Q: The target is a HicB-like antitoxin domain-containing protein: MFYTVILEPDEDGVWVAECLELLGCFSQGKTQEEALNNIKDAIKLYLEVKQELNMHSQRKVCQVEVA

The starting binder is an antibody Fv: VH: QVQLQQPGAEVVKPGASVRLSCKASGYTDTDDITNWVKQRPGQGLEWIGNIDPEDGNTNHNEKFKSKATLTADTSSSTAYMQLSSLTSDDSAVYYCARRRRNMDDLKYWGQGTTLTVSS VL: DVQMTQSPASLSVSVGETVTITCRASENIINNLAWYQQKQGKSPQLLVYAADNLKAGVPSRFSGSGSGTQYSLKINSLQSEDFGSYYCQHGIFFKTTFGSGTKLEIK

Co-folded model of the target and the binder:
């Protein structure tokens, strides 16, 4: 399974990774490699929590195409 | 450079409501999430909740869900917290703090509003 | 619902000593932990974020470490301006929890 990650440094030079498909799923690292490794752990946790919440949630995930 | 401006003090009577404000400067958009924190005299920090100004979504510490109502006005870069049915237990310093949308830490803090609930 | 246990609650030390403050989480928090300093009468100030990243402008005698469920803030060669209260903070999925705090006092 692949996820889309944006990497950028913050004002202190710390790398911030954000997963575009998962709202609120991000991580940090001193290097790009560290931030990418950390986002993998954050994604796994996000999916575990979301699976539990989705069993009891009325929320729907939708995709729309924009011209 | 972000600065968060809060009134220094508010004095209110028991049973009343109060609306505390947190005005940000140095921003032109609404991508930061405003958090509210309570600190009673000599006590630790308690997270009250936050508001995403982009869509108005809020998250609360369950302890404060019925006490605090969080709103934001993006045109003035101001977040608000209304505290209802005030008692002496609500006397505290209330901080606003902001985090960037893609970070969990609270990098920017206001100086706090000292709320005194006094008869 | 993550519980944060911070220790010690207070600590009496002298200038020049090395101090370690710990914060333990009830579950793996994947380095989503920050440390704050609060001097009396002032708002908290961020020192360390994402477990071990020092905010710019914070003296290098401060350092964060840890992983999983256990994290520490270390202050090497304590200075007189370092006395005050220290808090750990965990945030994830737009929610935040603070540790109970550590009051650092002059011996």
């Amino acid at each position: 399974m692949f996820y889309t990650v944006i990497l950028e440094p913050d004002e202190d030079g710390v790398w911030v990774a954000e997963c575009l498909e998962l709202l609120g799923c991000f991580s940090q690292g001193k290097t790009q490699e560290e931030a990418l490794n950390n986002i993998k752990d954050a994604i796994k946790l996000y999916l575990e929590v979301k699976q539990e919440l989705n069993m009891h949630s009325q929320r729907k995930v939708c995709q729309v195409e924009v011209a | 450079q972000v600065q968060l401006q809060q009134p220094g003090a508010e004095v209110v009577k028991p049973g009343a409501s109060v609306r505390l404000s947190c005005k940000a400067s140095g921003y032109t958009d609404t991508d930061d999430i405003t958090n509210w924190v309570k600190q009673r005299p000599g006590q630790g920090l308690e997270w009250i909740g936050n508001i995403d100004p982009e869509d108005g979504n809020t998250n609360h510490n369950e302890k404060f869900k019925s006490k605090a109502t969080l709103t934001a006005d993006t045109s003035s870069s101001t977040a608000y917290m209304q505290l209802s049915s005030l008692t002496s237990d609500d006397s505290a310093v209330y901080y606003c703090a902001r985090r960037r949308r893609n970070m969990d830490d609270l990098k920017y803090w206001g100086q706090g509003t000292t709320l005194t609930v006094s008869s | 619902d993550v519980q944060m246990t911070q220790s010690p609650a207070s600590l009496s030390v002298s200038v020049g000593e090395t101090v370690t403050i710990t914060c333990r989480a009830s579950e793996n928090i994947i380095n989503n932990l920050a440390w704050y300093q609060q001097k009396q009468g002032k708002s908290p100030q961020l020192l360390v974020y994402a477990a071990d990243n020092l905010k710019a402008g914070v003296p290098s005698r401060f350092s964060g470490s840890g992983s999983g469920t256990q994290y520490s803030l270390k202050i090497n060669s304590l200075q007189s301006e370092d006395f005050g209260s220290y808090y750990c903070q965990h945030g994830i999925f737009f929610k935040t929890t603070f540790g109970s705090g550590t009051k650092l006092e002059i011996k």

How does it sit?

A: The structures and outcomes here all come from computation rather than measurement. Numbering is sequential along each chain; HC and LC mark the binder's heavy and light chains, and unmarked residues are the target's.

The third HC loop lies against strand residues V16 and F26. LC Y49 hydrogen-bonds to D10 and D12, while LC I30 and LC F93 rest on the helix around L45.

Q: What does Y to H at HC position 108, with D to P at LC position 52, do to binding?

A: Nothing, by prediction. HC Y108 only grazes E11, while LC D52 makes a salt bridge and a backbone hydrogen bond with K30. Neither replacement is placed reliably, so the tie is unexplained. The parent sequence, meaning the best so far, stays.

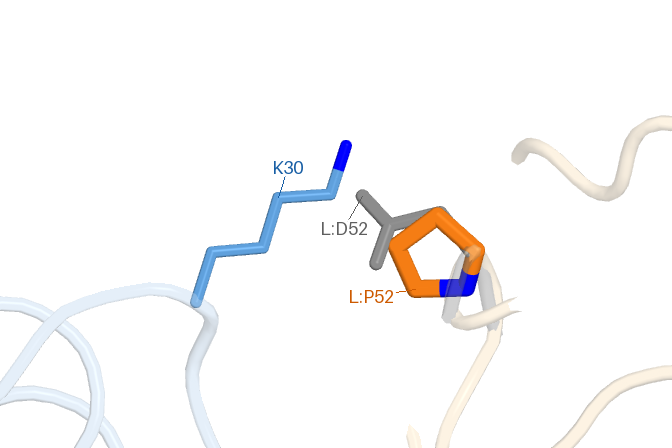
D to P at LC position 52 beside K30, with the old side chain gray, the new orange and target residues blue. Dashes in these pictures mark polar contacts in a single prediction; only those that persist from model to model count as bonds in the text.

Q: Would R to K at HC position 100 outcompete the parent sequence?

A: Plausibly not; they look evenly matched in the prediction, so the parent stays. Lysine keeps the charge, and losing a faint touch on E11, along with HC N102's contact with F26, appears to cost little.

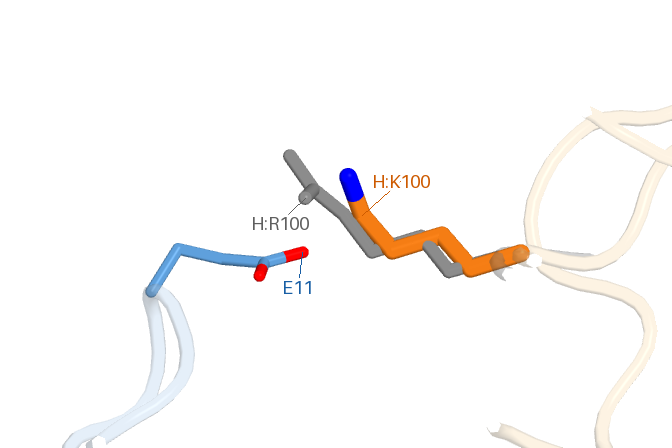
R to K at HC position 100, near E11.

Q: Would N to Q at LC position 32, with F to E at LC position 93, bind weaker or stronger?

A: Weaker, the prediction says. LC N32 only brushes Q28, but LC F93 nestles against L45, Y46 and V49. A charge probably suits that greasy patch poorly, though the new pose is uncertain and either mutation could contribute.

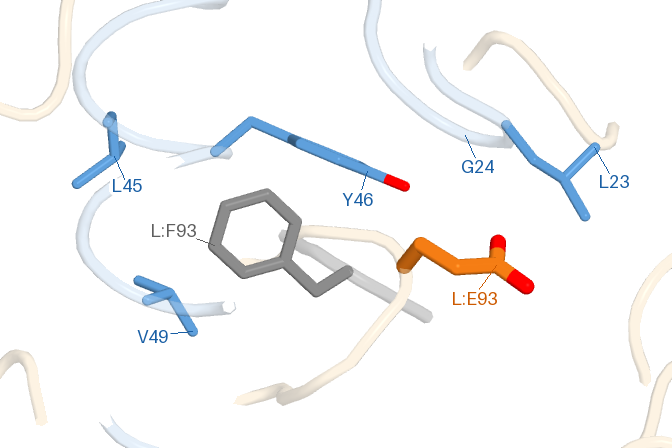
F to E at LC position 93, with L45, Y46 and V49.

Q: Say we put M to Q at HC position 103. Gain, loss or no real change?

A: A predicted gain, and this candidate becomes the parent sequence. Glutamine keeps methionine's contact with V16 and adds hydrogen bonds to D10 and Q28, while HC N102 gains one to E8. An amide seems to satisfy polar neighbours that methionine cannot.

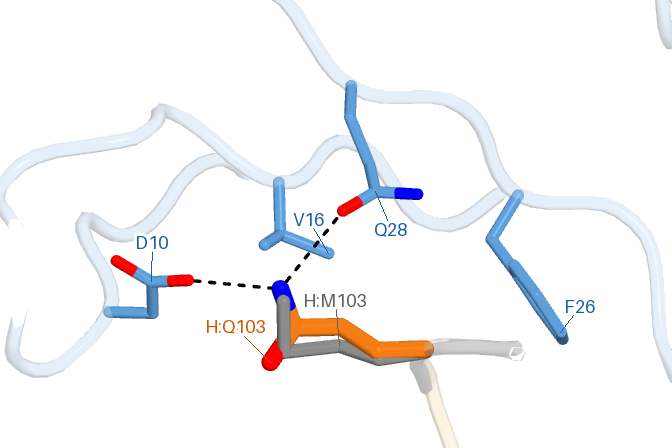
M to Q at HC position 103, among D10, V16 and Q28.

Q: With N to L at HC position 57, would binding suffer?

A: No, it is expected to hold steady, and the parent stays. Asparagine leans on H56 and leucine finds no lasting partner, suggesting that contact matters little.

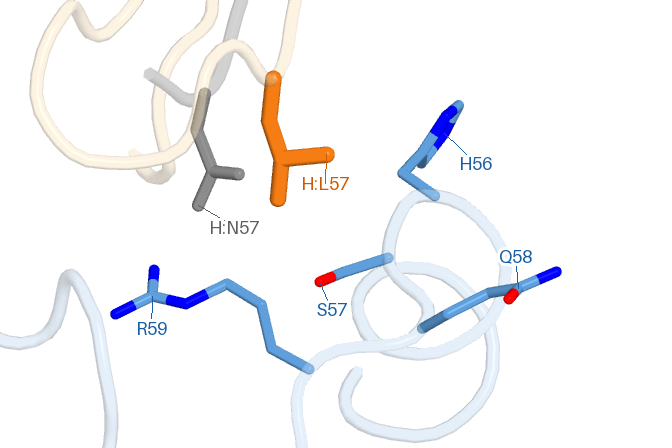
N to L at HC position 57, near H56.

Q: I need something at least as good as the parent sequence. Does N to L at HC position 59, with F to V at LC position 93, qualify?

A: No, its predicted binding falls short. HC position 59 has no stable contact either way. Valine keeps L45 and V49 but loses Y46 and L53, and HC K107's salt bridge to D10 also goes. The smaller side chain is a plausible cause, though not an isolated one.

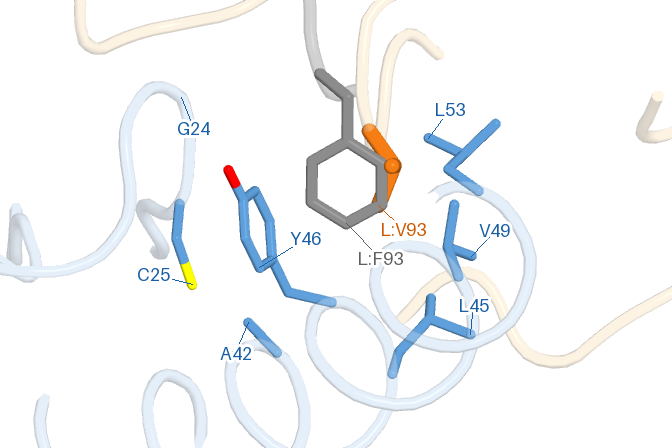
F to V at LC position 93, with L45, Y46, V49 and L53.

Q: What is the verdict on N to T at LC position 53?

A: Improvement, as modelled, and it carries forward. Threonine stays against V14 but gives up asparagine's hydrogen bond to K30. Meanwhile LC N32 bonds to Q28 and LC F93 reaches C25, so the benefit may come from the chain settling differently.

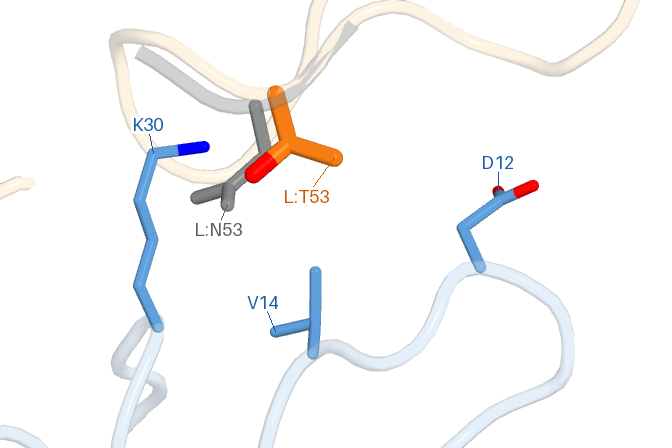
N to T at LC position 53, near V14 and K30.

Q: Would I to L at HC position 33, with D to A at HC position 105, outcompete the parent sequence?

A: Yes, plausibly, on the computed result, and both carry forward. Neither new residue holds the target, and of the old pair only HC D105 skims Q28. However, HC D104 gains a hydrogen bond to Q28 and HC N102 meets E18. The effect looks indirect and cannot be assigned to either mutation.

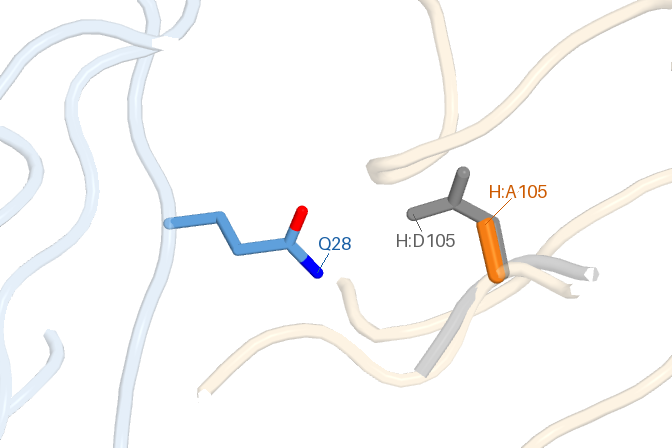
D to A at HC position 105, near Q28.

Q: Weaker or stronger with R to S at HC position 99 and D to R at HC position 104?

A: Most likely stronger, by prediction, making this the parent sequence. Serine drops a marginal contact with F26. The new arginine lies on F26 as aspartate does, without the bond to Q28. HC R100 now meets D10, and HC N102 meets F26. Arginine's flat, charged end may suit the aromatic ring, but the credit belongs to the pair.

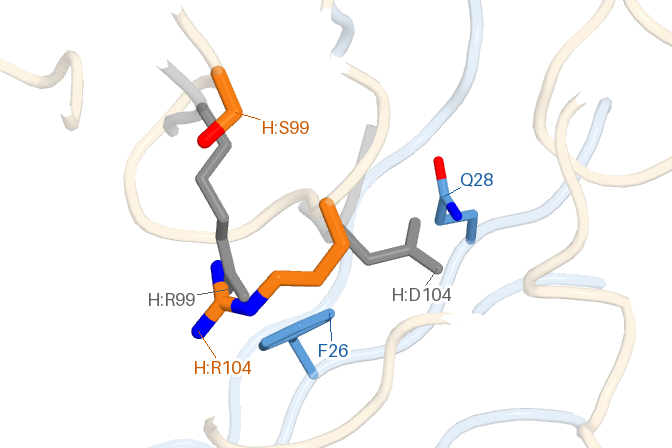
R to S at HC position 99 and D to R at HC position 104, with F26 and Q28.

Q: Suppose F to L at LC position 93. Gain, loss or neither?

A: A loss in modelled binding. Leucine keeps L45 and Y46 and trades C25 for V49. Being hydrophobic is apparently not enough; the broad ring may fill this surface better.

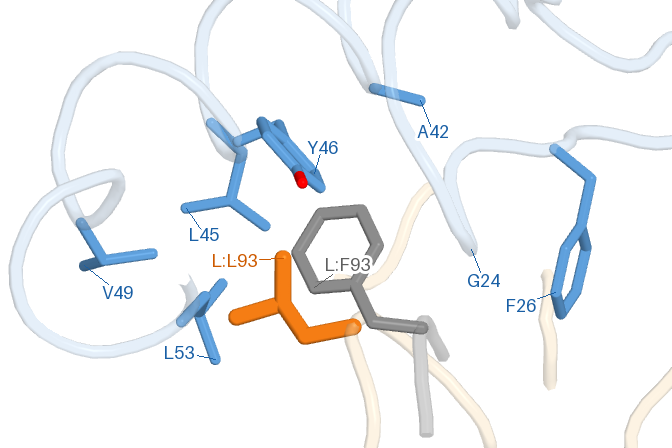
F to L at LC position 93, with L45, Y46 and V49.

Q: Would Y to R at LC position 49 hurt binding?

A: Yes, predicted binding suffers badly. This framework tyrosine hydrogen-bonds to D10 and D12 and covers V14. Arginine forms salt bridges with both acids and bonds to Q28, but HC R100 loses E8 and D10, and HC Q103 loses its bond to Q28. Matching charges locally seems to disrupt the surrounding network.

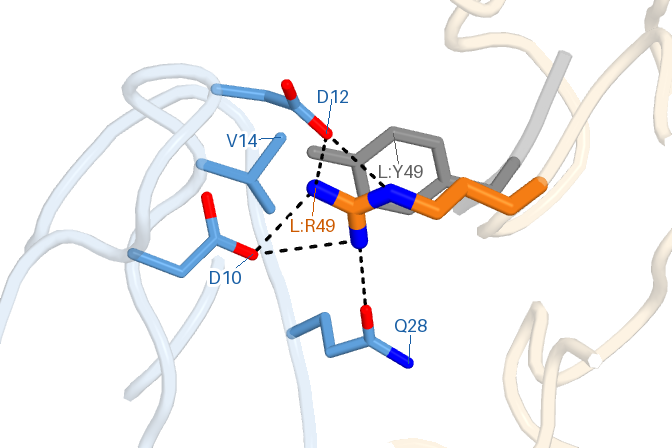
Y to R at LC position 49, with D10, D12, V14 and Q28.

Q: Does N to V at HC position 102, with Y to W at LC position 49, at least match the parent sequence?

A: No, it is predicted to fall far short. HC N102 sits on V16 and F26, and LC Y49 bonds to D10 and D12. Tryptophan is bulkier and lacks the hydroxyl, but neither replacement has a dependable placement, so the cause stays open.

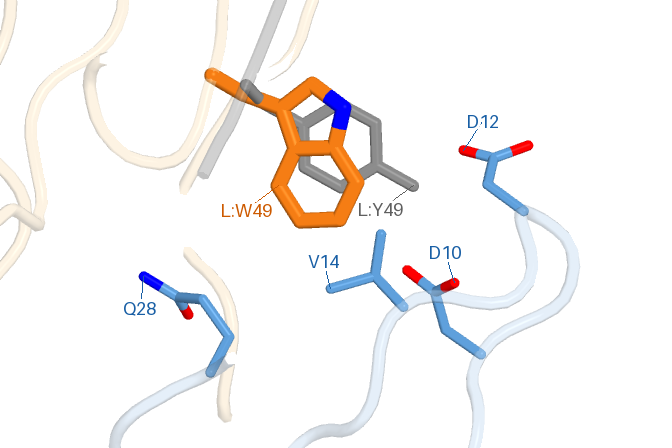
Y to W at LC position 49, with D10, D12 and V14.

Q: What follows from R to W at HC position 104?

A: Decline, in computed binding. Both side chains lie against F26, so the contacts do not explain it. Arginine's charge or flexibility may matter.

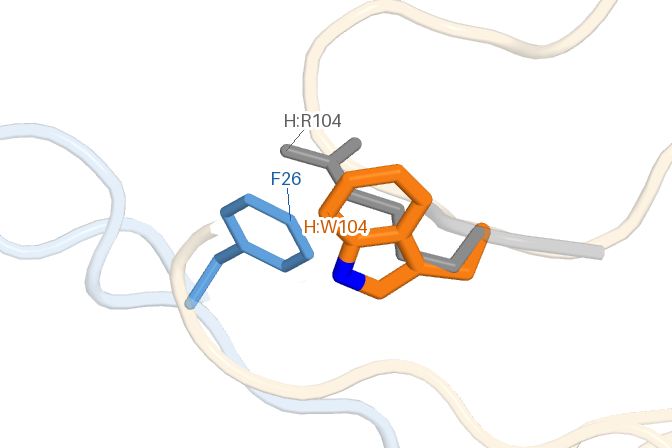
R to W at HC position 104, beside F26.

Q: Would a candidate with K to D at HC position 107 and F to G at LC position 93 outcompete the parent sequence?

A: No, it is expected to lose heavily. HC K107 forms salt bridges with D10 and E11, which aspartate would probably repel. Glycine removes the ring that covers C25, L45 and Y46. Either could hurt, and the resulting arrangement is uncertain.

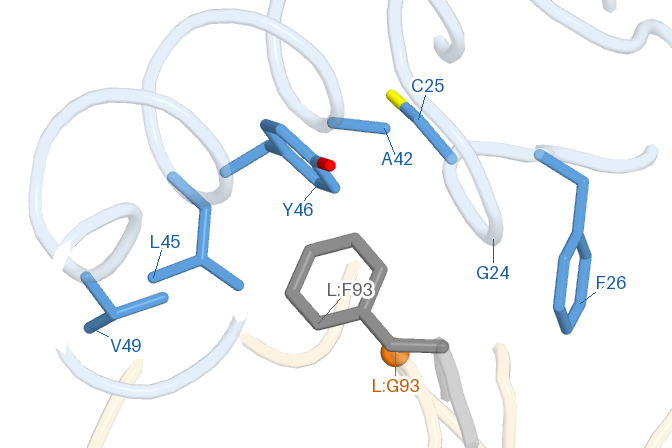
F to G at LC position 93, with C25, L45 and Y46.

Q: Is binding weaker or stronger with R to G at HC position 101 and Y to L at HC position 108?

A: Most likely weaker, as modelled. Glycine gives up a salt bridge to E18, and leucine a glancing touch on E11. The bridge looks the greater loss, and glycine may loosen the loop, but the mutations are not separated here.

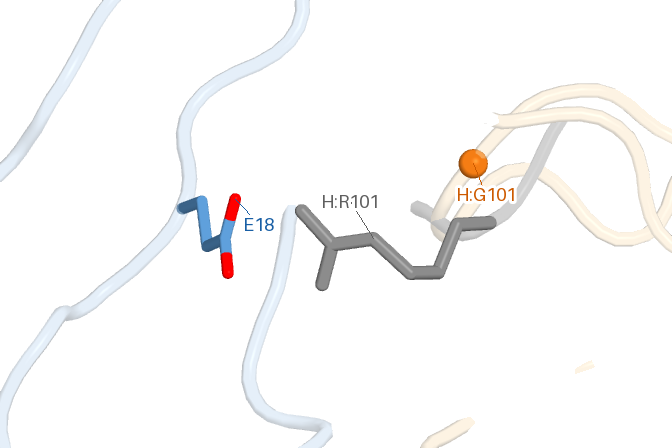
R to G at HC position 101, near E18.

Q: Say we make R to V at HC position 104. Gain, loss or no real change?

A: A large predicted loss. Arginine rests on F26, whereas valine keeps no stable hold on the target, perhaps because its short, branched shape cannot lie along the ring. LC F94 picks up F26, apparently without compensating.

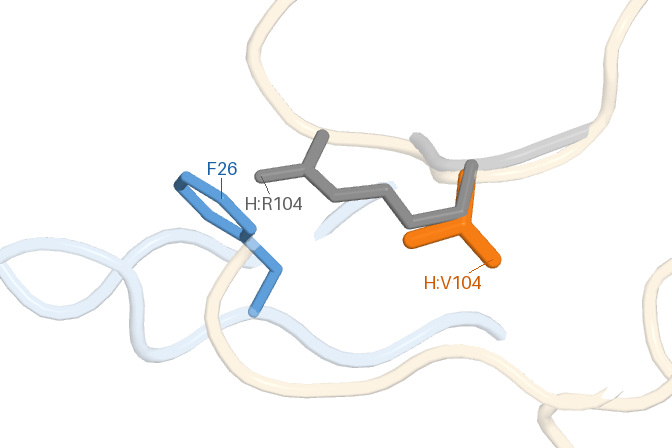
R to V at HC position 104, beside F26.

Q: Which candidate is best overall?

A: It combines I to L at HC position 33, R to S at 99, M to Q at 103, D to R at 104 and D to A at 105 with N to T at LC position 53. Its predicted binding is far better than the starting design's, and its interface is modelled confidently.

Its sequence is: VH: QVQLQQPGAEVVKPGASVRLSCKASGYTDTDDLTNWVKQRPGQGLEWIGNIDPEDGNTNHNEKFKSKATLTADTSSSTAYMQLSSLTSDDSAVYYCARSRRNQRALKYWGQGTTLTVSS VL: DVQMTQSPASLSVSVGETVTITCRASENIINNLAWYQQKQGKSPQLLVYAADTLKAGVPSRFSGSGSGTQYSLKINSLQSEDFGSYYCQHGIFFKTTFGSGTKLEIK

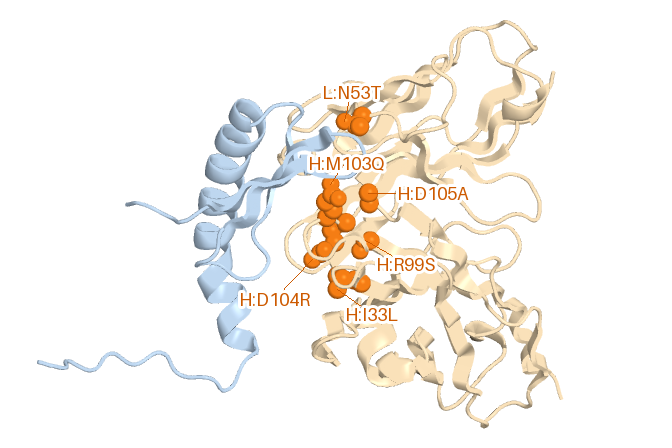
The final complex, with the target pale blue, the binder pale orange and mutated side chains as orange spheres.

Q: What does this target want from a binder?

A: The predictions favor a positively charged third HC loop facing the target's acids: HC R100 at E8, HC R101 at E18, and HC K107 at D10 and E11. They favor glutamine at HC position 103 to link D10 and Q28, and arginine at HC position 104 against F26. On LC, they prefer tyrosine at 49 for D10 and D12, threonine at 53 beside V14, and phenylalanine at 93 on C25, L45 and Y46.

They argue against shrinking or charging LC F93, replacing LC Y49 even to add salt bridges, and putting valine or tryptophan at HC position 104. Removing the charges at HC positions 101 and 107 also looks risky, though that evidence comes only from paired mutations.